Side-chain swaps in a minibinder against precorrin-2 dehydrogenase

The binder covered a largely helical surface of precorrin-2 dehydrogenase from Clostridium cadaveris, where arginines and lysines lay among polar residues, a few acidic and nonpolar side chains, and short loops. The binder was a helical miniprotein of 93 residues. All structures and binding effects described here were predicted by assessing computer-built interfaces, and none was measured.

Target sequence: MILVMNNDSKFFPLFIDIKNKKILVVGGGTIATRRVKTLLNFGASIEVVSPHVTEELRELENKKYIRVEYRKFISKDIDGCILVVAATNDRETNHLIGEEAKKQSIFTSVADCKEESTFYFPAIFEDERIIGGLVSKGGNDHKRVRKTAEELRAFLNKEEI

Starting binder sequence: MNYEDNEEFREFLEELVKEYKEEVFKEQMEYIAEKKGKISAYDFEESLYDMVEEAFENIRKIAKEKGYEVSIGYLSEEFEDVVNYFLNLLKSN

This is the structural model for those sequences.
């Protein structure tokens, strides 16, 4: 019996320490903003590279929570990062970010192409003592994952069951 | 494909974006009403961003079926007003 050959799971769930680790977010729109806010909750050292950013990202920069480089991405930007998020407005740029990160064995989320991504952002649920994460196996069932995570968060926040 | 010079597609895209922005607004308002205002900030934002990203995926799929590539940057700019409306609503609560 060959059980390993029938394993369709391609994403292994891990919890990694990102506190003070360099993470690059390329892009400054809605998706980039969401990911920055998620990563900041875990103490990452975030650099955003984009010609323009949302009001929320500008506010985070003003408060010194992130650094922003107002320009287009260059390959050198990836150096020393443990994760990269490619969320620019250009398909070709997002693809190149993913390819460059692969050369350096850096995990990448490619916002406009889940097939190019080497990690997924999970739906996160936590309380004072527990943290968990949920992804759909194909990265494409956002509603089910969100609804399930919401129920799990509600369960964890109930003290009297 | 470059759709800047295709007025028919540009008009179609503008209407499609408007329809999805209205749907996101409606669905987030319904979510808020369903929870009777008892939503954590995290759940509020996650619902909003998930609906926005789902809209992006749908719009990009429809456009691709017509032979056009619509960037997430363009869509982010178009949806910024809806996103900011709800984020400001959250802050004022």

The binder met this surface mainly through its second helix, with further contacts from the first and third. Each design was made from the current lead, initially the starting binder, and compared with it. Every swap refers to a binder position.

The first design, E45S, left predicted affinity essentially unchanged. Glu45, in the binder's second helix, had formed a salt bridge with target Lys37, which the short, neutral serine hardly reached. Elsewhere, binder Ser76 gained a hydrogen bond to target Thr30. The salt bridge appeared dispensable, although the new bond may have offset its removal. The starting binder remained the current lead.

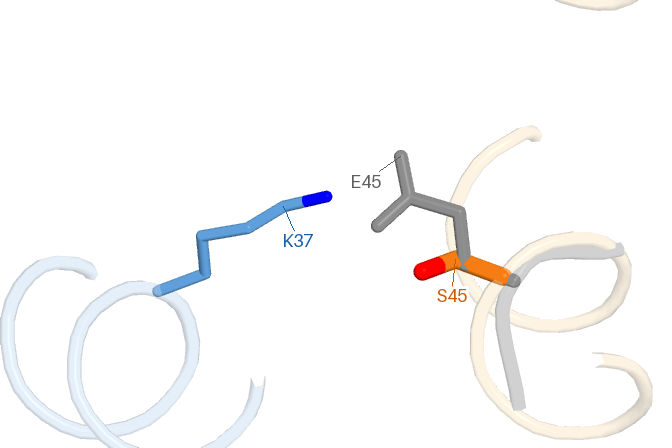
The E45S swap beside target Lys37, with the old side chain in gray, the new one in orange and target residues in blue. These views use one predicted model apiece and draw its polar contacts as dashes; only those that persist from model to model count as bonds in the text.

With F56Y, also in the second helix, predicted affinity fell. Phe56 had packed against target Ile31. Tyrosine kept that contact and added a hydrogen bond to target Thr30, but binder Tyr49 no longer rested against the same threonine. Accommodating the hydroxyl may have cost more in neighboring packing than the bond returned, and phenylalanine was retained.

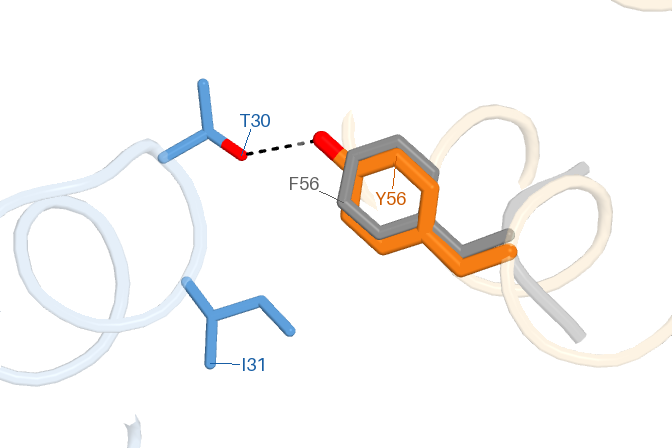
The F56Y swap with target Thr30 and Ile31.

E46I produced a predicted loss. Glu46, in the second helix, had paired with target Arg34, whereas isoleucine only grazed that residue and target Arg153. The swap apparently gave up a useful charge pair without supplying nonpolar contact in its place, and it was not kept.

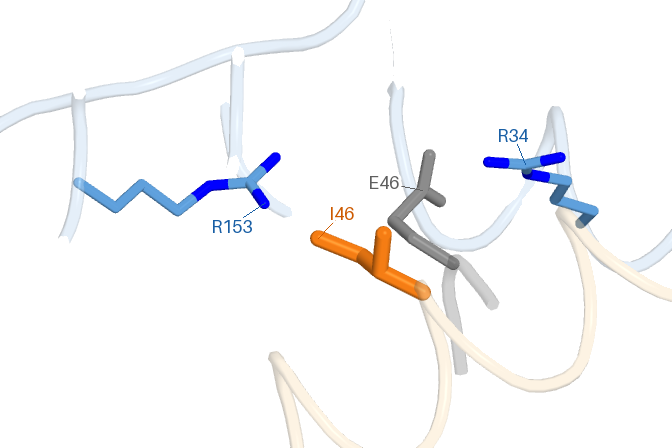
The E46I swap with target Arg34 and Arg153.

The next design combined E57D/S76E, and predicted affinity rose. In the second helix, Asp57 preserved the hydrogen bond that Glu57 had made to target His142. In the third, Ser76 had scarcely touched target Thr30 and Ile31, but Glu76 lay against Gly29 and Thr30 and hydrogen-bonded to the backbone of Thr30 and Ile31. These two residues begin a target helix, where free backbone NH groups typically suit a carboxylate.

Binder Tyr49 also gained a hydrogen bond to target Lys37, while binder Ser71 lost contact with target Asn89, and binder Ile72 with target Ala87 and Thr88. This design alone could not apportion the gain between its swaps. Both were carried forward in the current lead.

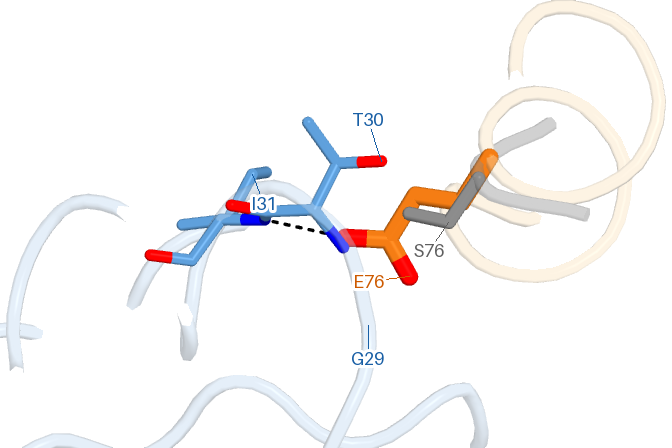
The S76E swap with target Gly29, Thr30 and Ile31.

D43L gave a predicted gain. Asp43, in the second helix, had formed a salt bridge with target Arg153, but in the starting model it had also sat near the like charge of target Glu150. Leucine packed against Arg153, whose long side chain offers nonpolar surface, and carried no charge to repel the glutamate. Further along the helix, binder Asp50 gained a hydrogen bond to target His142, binder Glu53 packed against target Arg34, and binder Glu54 paired with target Arg146. Relief of repulsion and a closer fit of the helix were both plausible causes. The design became the current lead.

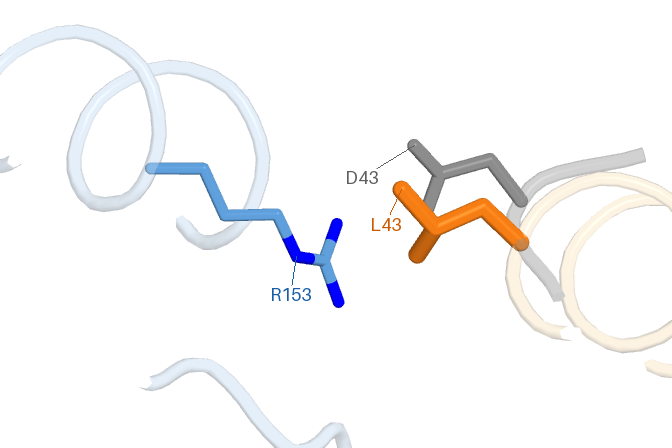
The D43L swap with target Arg153.

D57E, which restored the original glutamate, made no appreciable difference to predicted affinity. Both acids hydrogen-bonded to target His142, and the longer one also packed against it. Either length therefore seemed acceptable, which pointed to S76E as the likelier source of the earlier paired gain. The current lead kept Asp57.

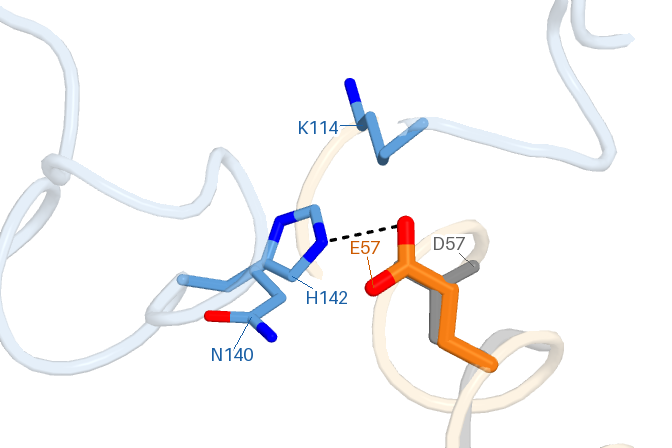
The D57E swap with target Lys114, Asn140 and His142.

Predicted affinity fell sharply with E45R/F56P. Arg45 found no stable partner where glutamate had paired with target Lys37, and Pro56 touched target Asp112 instead of Ile31. The whole binder shifted. Its Glu27 gained contacts with target His142 and Lys143, but its Tyr49 lost the hydrogen bond to Lys37, and its Asp50 lost both the bond to His142 and packing against Arg146. Proline tends to disrupt a helix, and arginine could have been repelled by Lys37, but the two effects were not separated. Neither swap was retained.

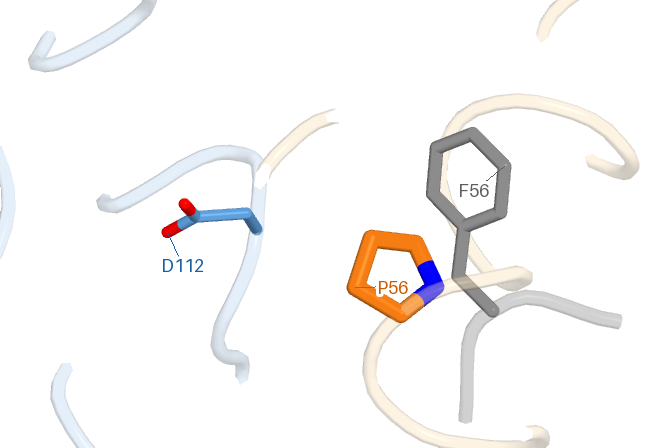
The F56P swap with target Asp112, showing the old binder superimposed on the new pose.

L43W/E53W led to a large predicted loss. Leu43 had rested against target Arg153, while Glu53, in the middle of the second helix, had packed against target Ile31 and Arg34 and formed salt bridges with Arg34 and Arg35. With the tryptophans in place, the binder could not be positioned reliably, so no new contacts could be read. Excess bulk at either site or the missing charge might have been responsible. The current lead stood.

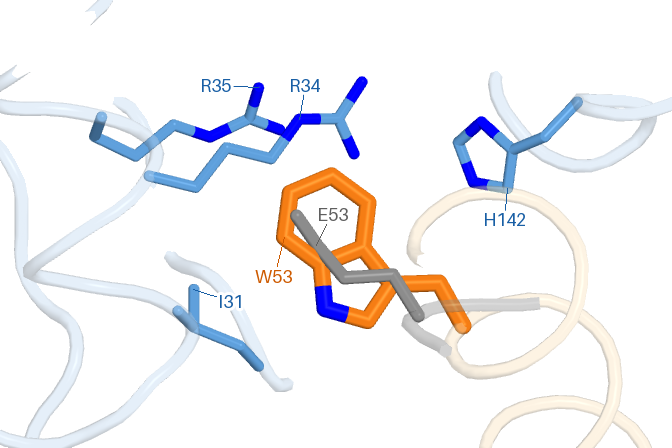
The E53W swap with target Ile31, Arg34, Arg35 and His142.

The single swap E53G caused a steep fall in predicted affinity. Glycine removed the side chain that had engaged target Ile31, Arg34 and Arg35, and the modelled placement of the binder was again uncertain. Changing this position was thus enough to unsettle the complex, with no added bulk. The lost salt bridges and packing probably mattered, though glycine may also have weakened the helix. Glu53 was kept.

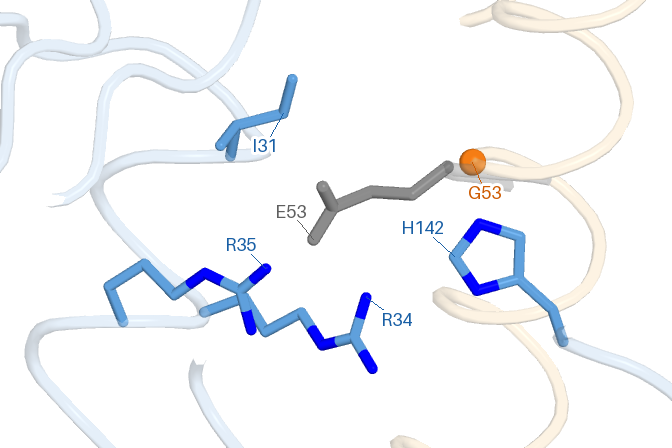
The E53G swap with target Ile31, Arg34, Arg35 and His142.

For E54Q, the outcome was a predicted loss. Glu54, in the second helix, had packed against target His142 and paired with Arg146. Glutamine, similar in size but neutral, kept the packing and hydrogen-bonded to the backbone of target His142 and Lys143. However, its own salt bridge was gone, binder Glu27 no longer paired with Lys143, and binder Asp50 lost its bonds to His142 and Arg146. This basic patch seemed to favor negative charge over additional neutral hydrogen bonds, and the swap was dropped.

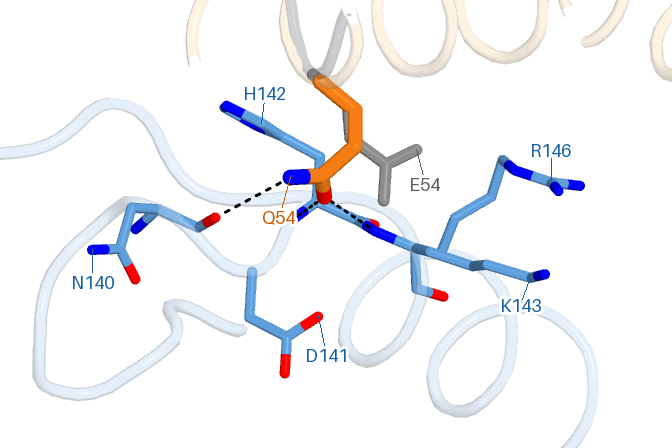
The E54Q swap with target Asn140, Asp141, His142, Lys143 and Arg146.

E76I lowered predicted affinity substantially. Isoleucine packed against target Ile31 but could not reproduce the glutamate's hydrogen bonds to the backbone of Thr30 and Ile31. Farther away, binder Tyr49 lost its bond to target Lys37, and binder Asp50 came away from target His142. The result supported the idea that Glu76 anchored the binder at the start of the target helix, and the glutamate stayed.

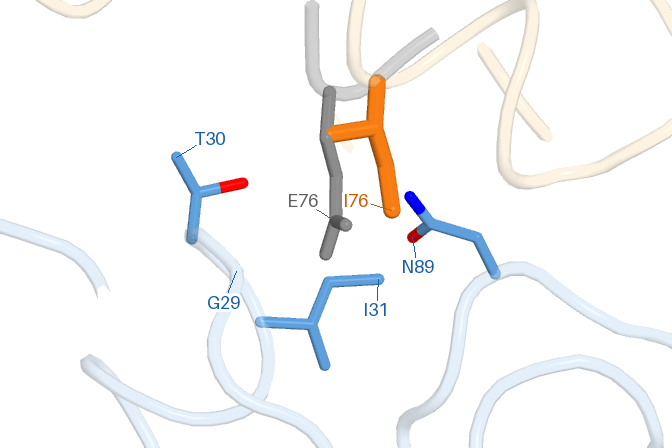
The E76I swap with target Gly29, Thr30, Ile31 and Asn89.

After E27D, in the binder's first helix, predicted affinity stayed about level. Glu27 had formed salt bridges with target Lys143 and Arg146, whereas the shorter aspartate made no lasting contact. Those bridges apparently contributed little, perhaps because exposed charge pairs compete with water. The current lead was unchanged.

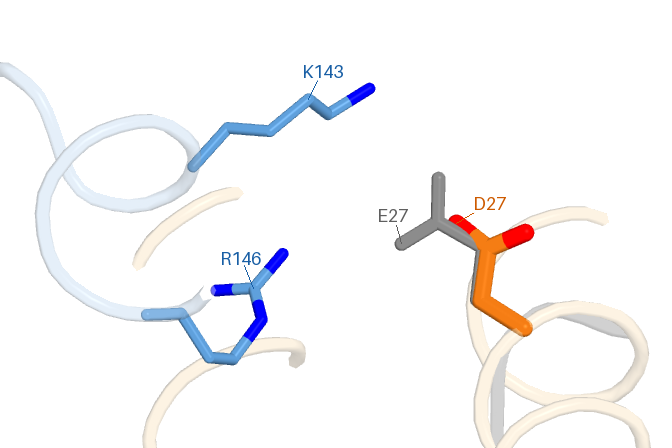
The E27D swap with target Lys143 and Arg146.

D57I resulted in a large predicted loss. Isoleucine lay against target His142 but could not form the hydrogen bond that both acids had made. Binder Asp50 also lost its contacts with His142 and its salt bridge to Arg146, and a hydrogen bond gained between binder Tyr42 and the backbone of target Ile124 did not compensate. The position appeared to need a polar partner for the histidine, so Asp57 was retained.

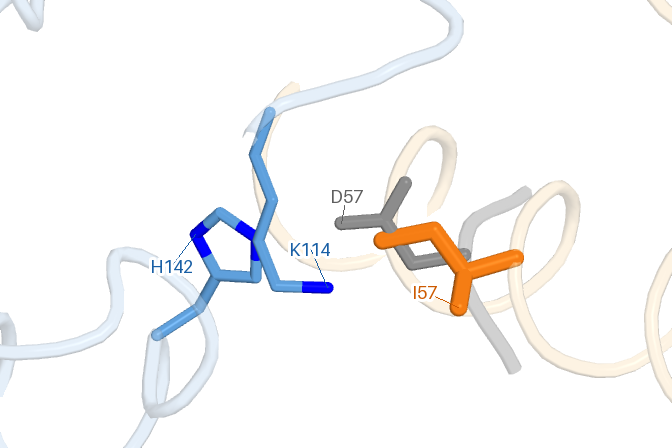
The D57I swap with target Lys114 and His142.

Predicted affinity declined with L43F/E54M. Phe43 packed against target Arg153, as leucine had. Met54 touched target His142 and Lys143 but gave up the salt bridge to Arg146. Binder Ser47 gained a hydrogen bond to that arginine, while the binder's Glu27, Lys35 and Asp50 lost their respective bonds to target Lys143, Glu150 and His142. The decline was consistent with the earlier removal of charge at position 54, but a cost from phenylalanine could not be excluded. Neither swap was adopted.

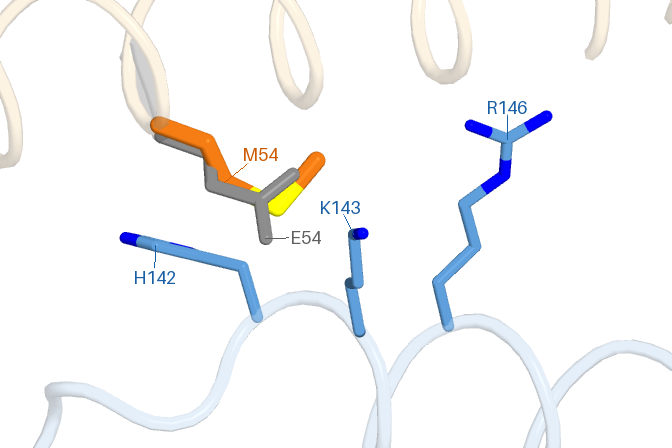
The E54M swap with target His142, Lys143 and Arg146.

Y49N brought a marked fall in predicted affinity. From the second helix, Tyr49 had packed against target Thr30 and Arg34 and hydrogen-bonded to Lys37. The smaller asparagine kept only the contact with Arg34. Binder Glu76 gained a hydrogen bond to Thr30, but binder Asp50 lost its hold on target His142 and its salt bridge to Arg146. The ring's breadth and reach probably helped to seat this stretch of helix, and tyrosine was kept.

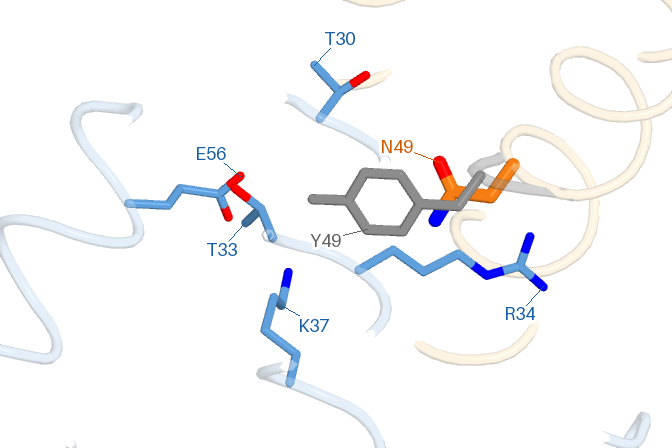
The Y49N swap with target Thr30, Thr33, Arg34, Lys37 and Glu56.

The best design overall carried D43L/E57D/S76E. Its predicted affinity was far above that of the starting binder, and its interface was modelled with confidence.

Final binder sequence: MNYEDNEEFREFLEELVKEYKEEVFKEQMEYIAEKKGKISAYLFEESLYDMVEEAFDNIRKIAKEKGYEVSIGYLEEEFEDVVNYFLNLLKSN

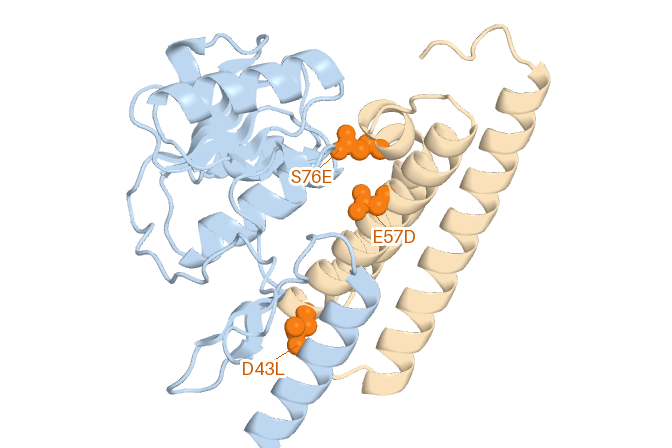
The final complex, with the target in pale blue, the binder in pale orange and the side chains changed by D43L/E57D/S76E as orange spheres.

Overall, the predictions favored acidic binder residues at particular sites: Glu46 and Glu53 facing target Arg34, with Glu53 also reaching Arg35, Glu54 facing Arg146, either acid at position 57 beside His142, and Glu76 against the backbone of Thr30 and Ile31. Binder Asp50 was never swapped, but its contacts with His142 and Arg146 weakened in many designs with predicted losses. The salt bridges of binder Glu27 and Glu45 seemed to matter little.

Among uncharged binder residues, the predictions favored leucine over aspartate at position 43 near target Arg153 and Glu150, tyrosine at 49 across Thr30 and Arg34, and phenylalanine at 56 against Ile31. They argued against neutralizing the key acids, shrinking Tyr49 or adding a hydroxyl to Phe56 and, less directly, against proline or tryptophan at the tested sites in the second helix.